# A nanobody against a lipocalin-like protein from Aspergillus

A proline, its ring offering a small nonpolar surface, sits in a serine-rich loop of the target, a lipocalin-like domain-containing protein from Aspergillus. The site also takes in a loop bearing valine and leucine, and strands with several acidic side chains. All structures and binding effects here are predictions from modelled interfaces, and none is a measurement.

Target (possibly one domain of the protein): MPSATGALSANFNNFTGKWNVEGYEAELHGNFSQSVENWQSDATLEYDNVQDLVGTFSVQSGPSYVGVLDISLTLTNQAGKQIKITGPLSSPISQRTPIAGQGSWSIRM

Starting nanobody: QVQLVESGGSLVQPGGSLRLSCAASGRTESIEATGWFRQAPGKEREFVAAIVLKSGNINYADSAKGRFTLSRDNTKNTVYLQMNSLKPDDTAVYYCAAVSRERERGSTELNYYWGQGTQVTVSS

Structure prediction before any mutation:
């Protein structure tokens, strides 16, 4: 499964991320269903196809969490394709929180 | 793949000091972060202090700030928690934890590893 390294961060419930994926600049923006402490991660994006990084997505409740030392997000796009984001936090946070949410991709050359 | 062994837990008087150690072995090069958690009787396990190894960033729980200091030795396989000005509320089992990146076929998942715990008792 292809992967790209990049960054994901959150301020309260808002999150943003950015990766270079096969020459494309892939950004995502969204909101979690609940607020968590502010955080940053050097995050790895795992994907099947760069064309899956388009449109809207949900952050799946159940497998997705933030903290204490890492993050793991499972995204599902409109076509039902799963995209996974994992990484260590740049600074630890106080509690591991299961999360859900939604957002969208923005992709550019 | 990673084993963690805590040591240093003891009975101490209020106001006293204690140093906990966590020695890591196995695939220690895969460790991304390590730190200390604690669990008092009847309470949930709570964060105490941790370091993210790549950045060197350290964070402390509010209850630990100013009293506890997290440090590493030069080998980076052992972390320490120096605990000063101990209070009865610090009585707990202290656990070392590490987050390691596991590289499976087509995946780079992160996993937590835990030590067995070491008892700290602050007697009033």
């Amino acid at each position: 499964m292809p992967s790209a390294t990049g960054a994901l961060s959150a301020n309260f419930n808002n999150f943003t991320g950015k990766w270079n994926v096969e020459g494309y600049e892939a950004e995502l923006h969204g909101n979690f269903s609940q607020s968590v402490e502010n955080w940053q991660s050097d995050a790895t994006l795992e994907y099947d196809n760069v064309q899956d990084l388009v449109g809207t997505f949900s952050v799946q409740s159940g497998p997705s969490y933030v903290g204490v030392l890492d993050i793991s997000l499972t995204l599902t796009n409109q076509a039902g394709k799963q995209i996974k984001i994992t990484g260590p936090l740049s600074s630890p946070i106080s509690q591991r929180t299961p999360i859900a949410g939604q957002g969208s991709w923005s992709i550019r050359m | 793949q990673v084993q963690l062994v805590e040591s240093g837990g003891s009975l101490v008087q209020p106001g006293g000091s204690l140093r906990l150690s966590c020695a890591a072995s196995g695939r220690t090069e895969s460790i991304e972060a390590t730190g200390w958690f604690r669990q008092a009787p009847g309470k949930e396990r709570e964060f105490v202090a941790a370091i993210v190894l790549k950045s060197g960033n350290i964070n402390y729980a509010d209850s630990a700030k100013g009293r506890f200091t997290l440090s590493r030795d030069n080998t980076k396989n052992t972390v320490y928690l120096q605990m000063n000005s101990l209070k009865p509320d610090d009585t707990a089992v202290y656990y070392c934890a590490a987050v390691s990146r596991e590289r499976e076929r087509g995946s780079t998942e992160l996993n937590y590893y835990w030590g067995q715990g070491t008892q700290v008792t602050v007697s009033s």

Both chains are numbered sequentially, without an antibody numbering scheme. In each round, a script makes replacements in the parent sequence, the best design so far. They carry forward only if predicted binding improves.

## Round 1

R101->Q changes a CDR3 arginine that grazes target T44, T86, G87 and P88. Predicted binding after the replacement is about the same. The glutamine only brushes T44, and binder L110 gains contact with target T86, while the salt bridge from binder E109 to target K84 disappears. Gains and losses may cancel.

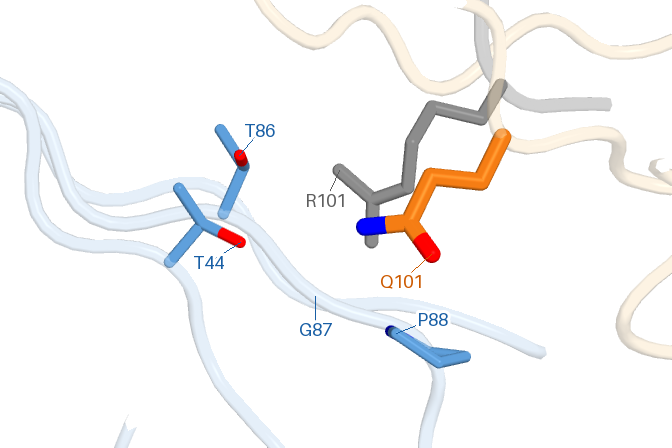
R101->Q near target T44, T86, G87 and P88, with the old side chain gray, the new one orange and target residues blue. These views use one predicted model apiece and draw its polar contacts as dashes; the description keeps to bonds found in a majority of the models.

## Round 2

A33->G/N57->A/Y112->D touches all three CDRs. A33 rests on target L69, N57 hydrogen-bonds to target S90 and S91, and Y112 lies against target L69 and D70, hydrogen-bonding to D70 and the nearby backbone.

With these in place, the target is predicted to be engaged worse than by the parent sequence. G33 hardly reaches L69, and A57 loses the hydrogen bonds. D112 pairs with target R96 but brings its negative charge close to D70. Any of these could contribute.

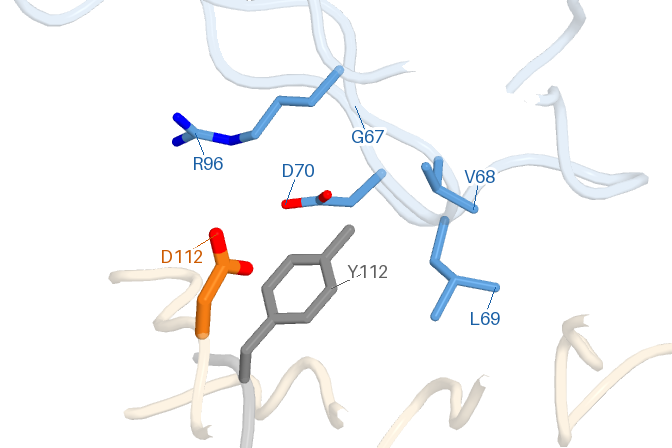
Y112->D beside target V68, L69, D70 and R96.

## Round 3

In V52->I/S55->T/G106->N, CDR2's V52 lies along target L89 to P92, S55 hydrogen-bonds to the backbone of target S90, and CDR3's G106 skims target M1 and E46. Swapped into the parent sequence, the trio leaves predicted binding essentially unaltered. I52 covers the same stretch, T55 keeps the hydrogen bond and N106 stays peripheral, so the chemistry changes little.

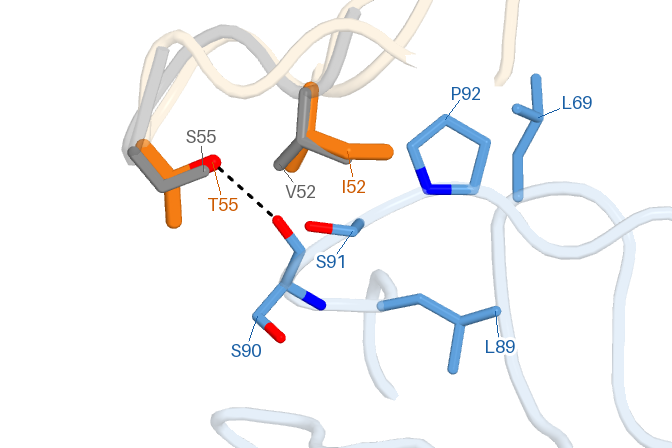
V52->I/S55->T against target L89, S90, S91 and P92.

## Round 4

V99->L/S107->R alters CDR3, where V99 contacts target L69 and S107 just reaches target E46. In this binder, the pair boosts predicted binding, and the variant becomes the parent sequence.

The longer L99 spans target L69, D70 and P88, and R107 forms a salt bridge with E46. Fuller packing and complementary charge are both plausible causes, and this round cannot separate them.

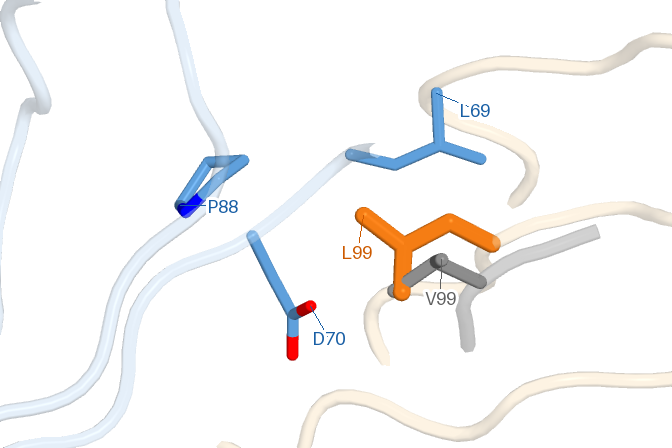
V99->L among target L69, D70 and P88.

## Round 5

E32->Q/N57->F/Y112->F replaces a CDR1 glutamate at the edge of target P88, along with the asparagine bonded to target S90 and S91 and the tyrosine bonded to target L69 and D70. The combination renders the binder far less potent in predicted binding.

Q32 makes no lasting contact. F57 and F112 still lean on S91 and L69 respectively, but neither side chain can hydrogen-bond. Nonpolar contact appears to be a poor substitute at one or both positions.

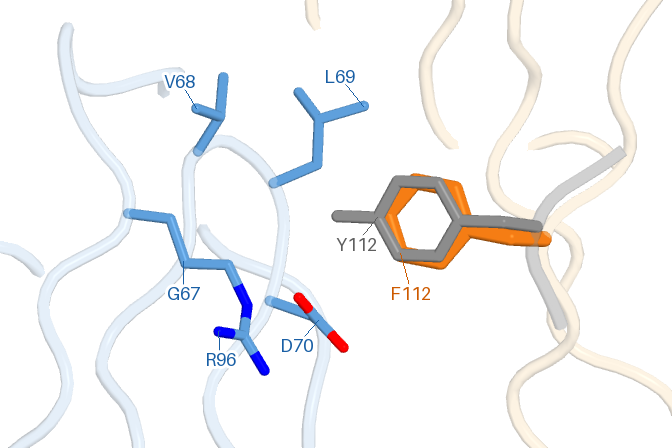
Y112->F beside target V68, L69 and D70.

## Round 6

I51->L/S55->T/N59->D falls within CDR2. I51 grazes target P92, S55 bonds to the target's S90 backbone, and N59 both rests on P92 and hydrogen-bonds to its backbone. Predicted binding afterward is much weaker.

The nanobody adopts a different pose, with L51 and T55 out of contact. D59 now meets target V68 and R96, close to the like-charged D70. Aspartate lacks the amide that can donate to a backbone carbonyl, which may release the hold on P92, though the replacement is not tested alone.

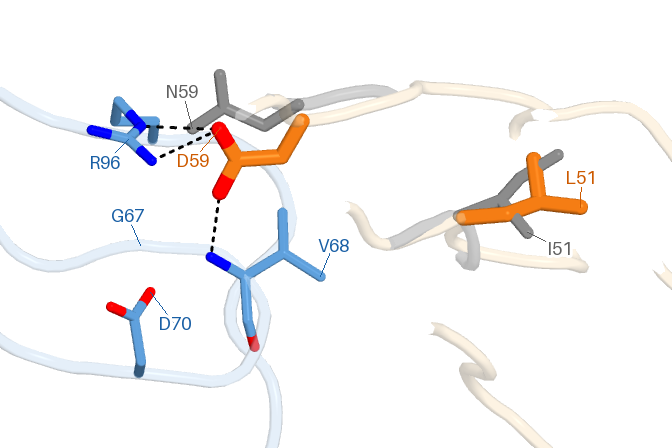
N59->D/I51->L near target V68, D70 and R96, with the old binder laid onto the new pose.

## Round 7

V52->W/R101->W puts large rings in place of the valine on target S90, S91 and P92 and the arginine now resting on target P88. With both installed, modelled engagement is far worse than with the parent sequence.

W101 stays on P88, while W52 reaches target L69 and bonds to the target's L89 backbone. The pose shifts, and binder A33 and A50 come away from L69 and P92. The added bulk probably pries the surfaces apart.

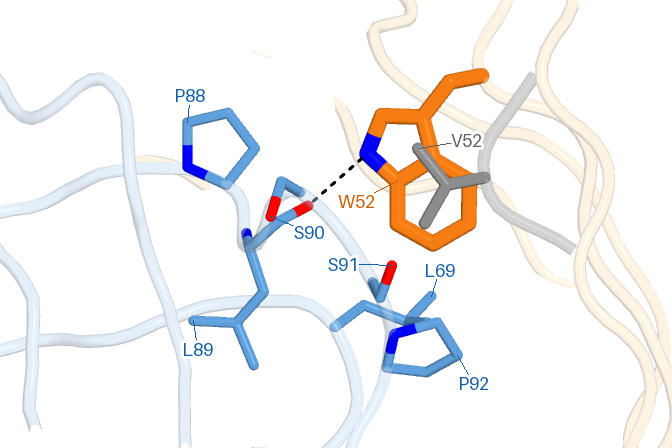
V52->W amid target L69 and the stretch from P88 to P92.

## Round 8

E32->K/V52->I/Y112->D revisits the glutamate bordering target P88, the valine on target S90 to P92, and the tyrosine on target L69 and D70. Introduced into the parent sequence, the set severely impairs predicted binding.

K32 settles on P88 and I52 extends to target L69 and L89, but D112 holds on to nothing. The missing tyrosine is the likeliest cause, since isoleucine at 52 is tolerated in round 3.

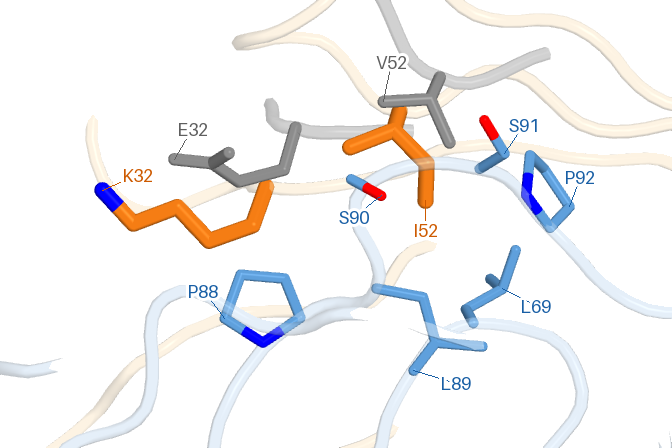
V52->I/E32->K near target L69, P88 and P92.

## Round 9

R101->Q returns, this time removing an arginine that lies against target P88. In this binder, the replacement boosts predicted binding, and it is carried forward.

Q101 touches P88 only lightly, and binder L110 gains target T86. That gain also occurs in round 1, so the contacts do not explain the different result. The effect apparently depends on the background, which now includes L99 and R107.

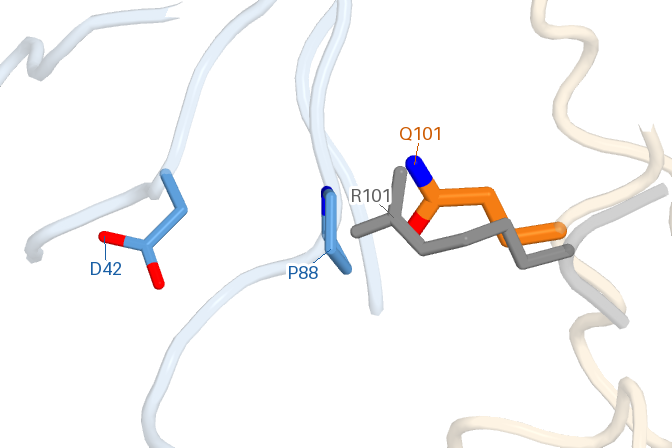
R101->Q near target D42 and P88.

## Round 10

N59->W/Y112->L exchanges the residues hydrogen-bonded to target P92 and to target L69 and D70. The pair makes the binder far less potent by prediction. No reliable pose emerges, so new contacts cannot be described. Losing polar anchors on separate parts of the site may leave the nanobody poorly oriented.

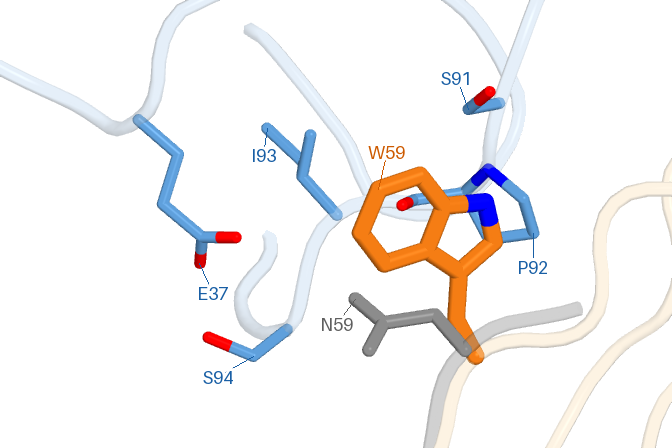
N59->W near target S91, P92, I93 and S94, with the variant laid onto the parent's pose.

## Round 11

Y112->L alone changes the tyrosine that lies across target L69 and D70 and bonds to both. Predicted binding is much weaker, and the model again cannot place the nanobody with confidence. This single replacement is enough for a large loss, presumably because leucine supplies neither the flat ring nor the hydroxyl.

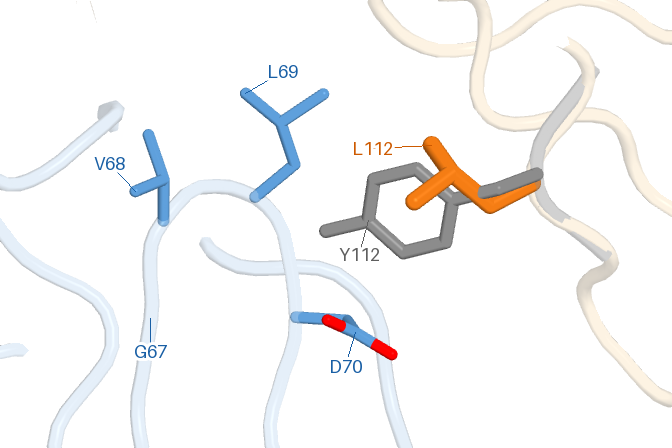
Y112->L near target V68, L69 and D70, with the variant laid onto the parent's pose.

## Round 12

In A33->G/N57->Q/L110->V, the alanine contacts target L69, the asparagine bonds to target S90 and S91, and the CDR3 leucine covers target T86, G87 and P88. With these replacements, the target is expected to be engaged far worse than by the parent sequence.

G33 hardly meets L69, Q57 fails to keep the hydrogen bonds, and V110 leaves the strand. The bridge from binder R107 to target E46 also breaks. Side-chain length may matter at 57 and 110, even when the chemistry is conserved.

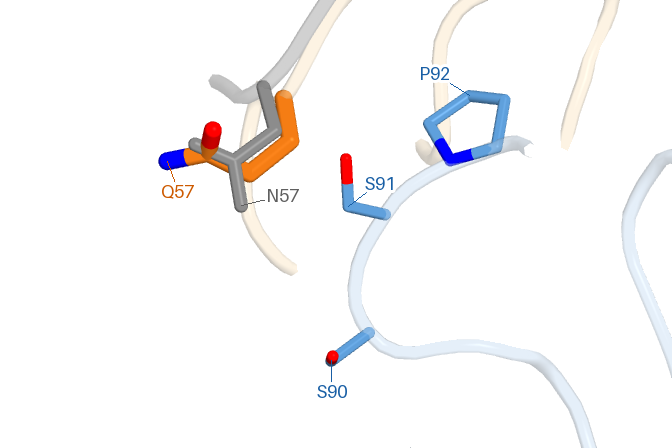
N57->Q beside target S90, S91 and P92.

## Round 13

Y112->R puts a positive charge where the tyrosine meets target L69 and D70. Swapped into the parent sequence, it greatly impairs predicted binding. R112 forms a salt bridge with D70, but it approaches the target's own R96 and gives up L69. With opposite charges close together on the target, a neutral hydrogen-bonding ring seems to fit better than either charge.

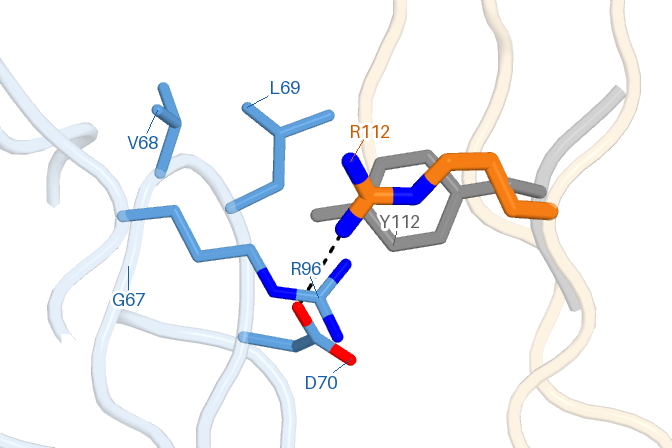
Y112->R near target L69, D70 and R96.

## Round 14

V52->I alone enlarges the valine on target S90, S91 and P92. In this binder, it leaves predicted binding about the same. I52 adds target L89, while binder N57 loses its hydrogen bond to S91. An extra carbon appears to be accommodated without net benefit.

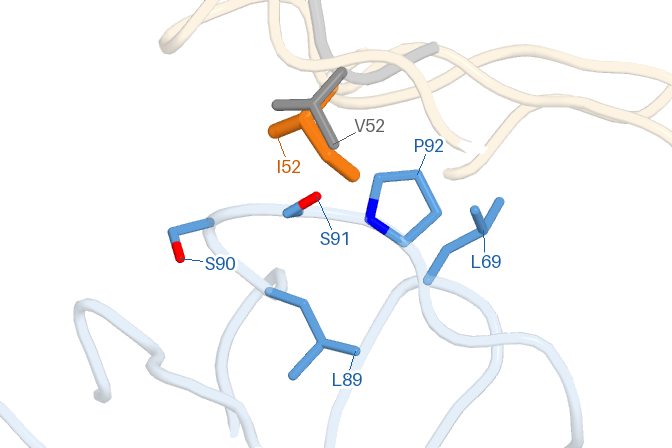
V52->I beside target L89, S90, S91 and P92.

## Round 15

T34->V changes a CDR1 threonine that has no persistent contact with the target. It renders the binder neither more nor less potent in the model. The similarly shaped valine also stays clear of the interface, which probably explains the indifference.

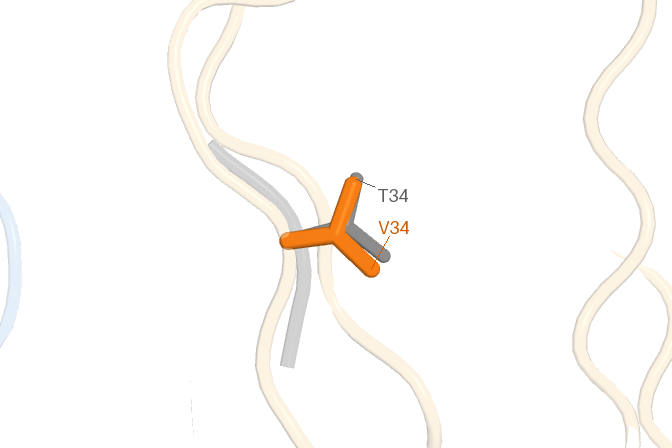
T34->V, with no target residue close enough to be drawn.

## Round 16

E32->K/A33->G/I58->M replaces the glutamate now on target P88, the alanine on target L69, and a CDR2 isoleucine that is out of contact. Predicted binding is stronger, and all three enter the parent sequence.

K32 keeps P88, G33 eases away from L69, and M58 brushes target P92. Binder T108 regains a backbone hydrogen bond to target E46. Lysine may suit an acidic target better than glutamate, but it forms no salt bridge, and the contacts offer no clear explanation.

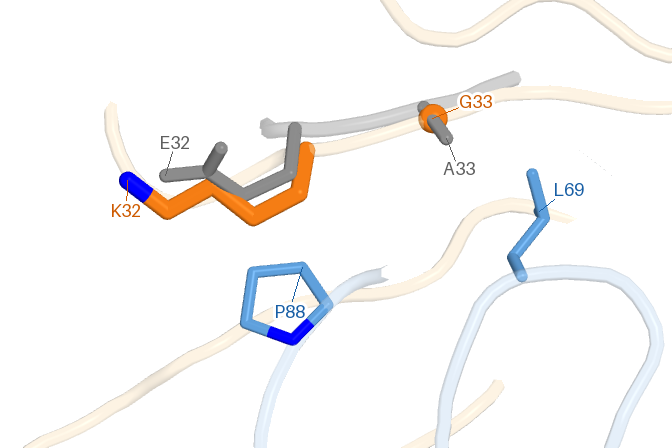
E32->K/A33->G near target L69 and P88.

## Round 17

A50->S/N57->G/R103->F alters the CDR2 alanine on target P92, the asparagine bonded to target S90 and S91, and a CDR3 arginine skimming target S3. With these in place, predicted engagement falls far below that of the parent sequence.

S50 makes only glancing contacts, G57 loses the hydrogen bonds, and F103 stays off the target. Binder F37 also leaves target V68. A loosened grip on the serine-rich loop is the probable cause.

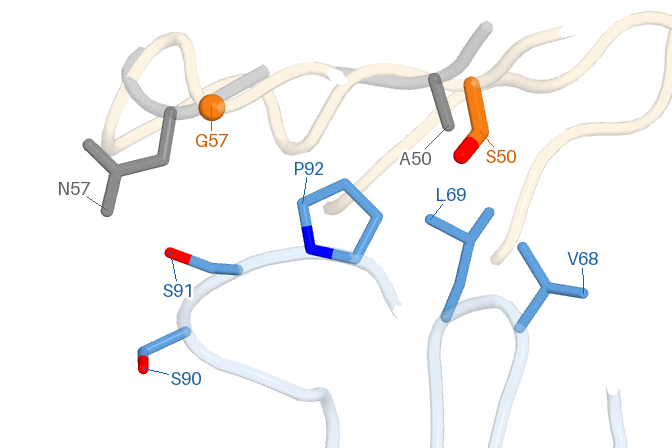
A50->S/N57->G near target V68, L69, S90, S91 and P92.

## Round 18

M58->I restores the starting residue where methionine grazes target P92. Put into the parent sequence, it does not appreciably alter predicted binding, so M58 stays. Isoleucine touches P92 just as lightly, suggesting that the gain in round 16 comes from K32, G33 or both.

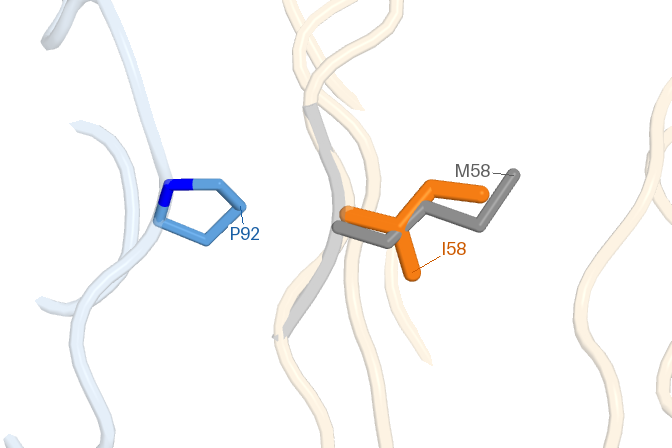
M58->I beside target P92.

## Round 19

G33->D/N59->W replaces the glycine at the edge of target L69 and the asparagine bonded to the backbone of target P92. In this binder, the pair sharply reduces predicted binding, and no dependable pose is found. A charge beside leucine and a bulky ring against proline could each be responsible.

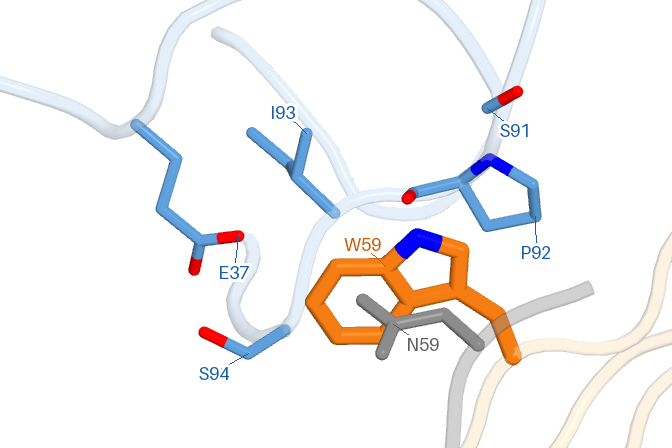
N59->W near target E37, S91, P92, I93 and S94.

## What the target wants from a binder

The best design is the one from round 16, carrying E32->K/A33->G/I58->M/V99->L/R101->Q/S107->R. Its interface is modelled with confidence, and its predicted binding is far better than that of the starting nanobody.

Final nanobody: QVQLVESGGSLVQPGGSLRLSCAASGRTESIKGTGWFRQAPGKEREFVAAIVLKSGNMNYADSAKGRFTLSRDNTKNTVYLQMNSLKPDDTAVYYCAALSQERERGRTELNYYWGQGTQVTVSS

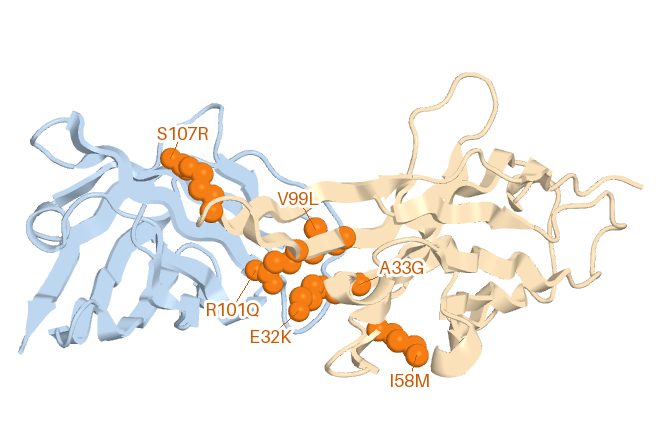
The whole final complex, with the target pale blue, the binder pale orange and side chains that differ from the start as orange spheres.

The predictions favor tyrosine at binder position 112, lying against target L69 and D70 and hydrogen-bonding to both. Along target S90 to P92, they favor compact CDR2 residues: alanine at 50, valine or isoleucine at 52, serine at 55, and asparagines at 57 and 59. Every variant that changes 57 or 59 fares worse, although always alongside other replacements.

In CDR3, the favored arrangement has L99 across target L69, D70 and P88, L110 on target T86 and G87, and R107 paired with target E46. Glutamine is preferred to arginine at 101 in that setting. In CDR1, K32 on target P88 is favored together with G33, while framework F37 and F47 cover target V68. Binder positions 34 and 58 tolerate the conservative changes tried.

The predictions argue against leucine or a charged residue at 112, tryptophan against the target's serine-rich loop, and replacements that give up hydrogen bonds to that loop's backbone.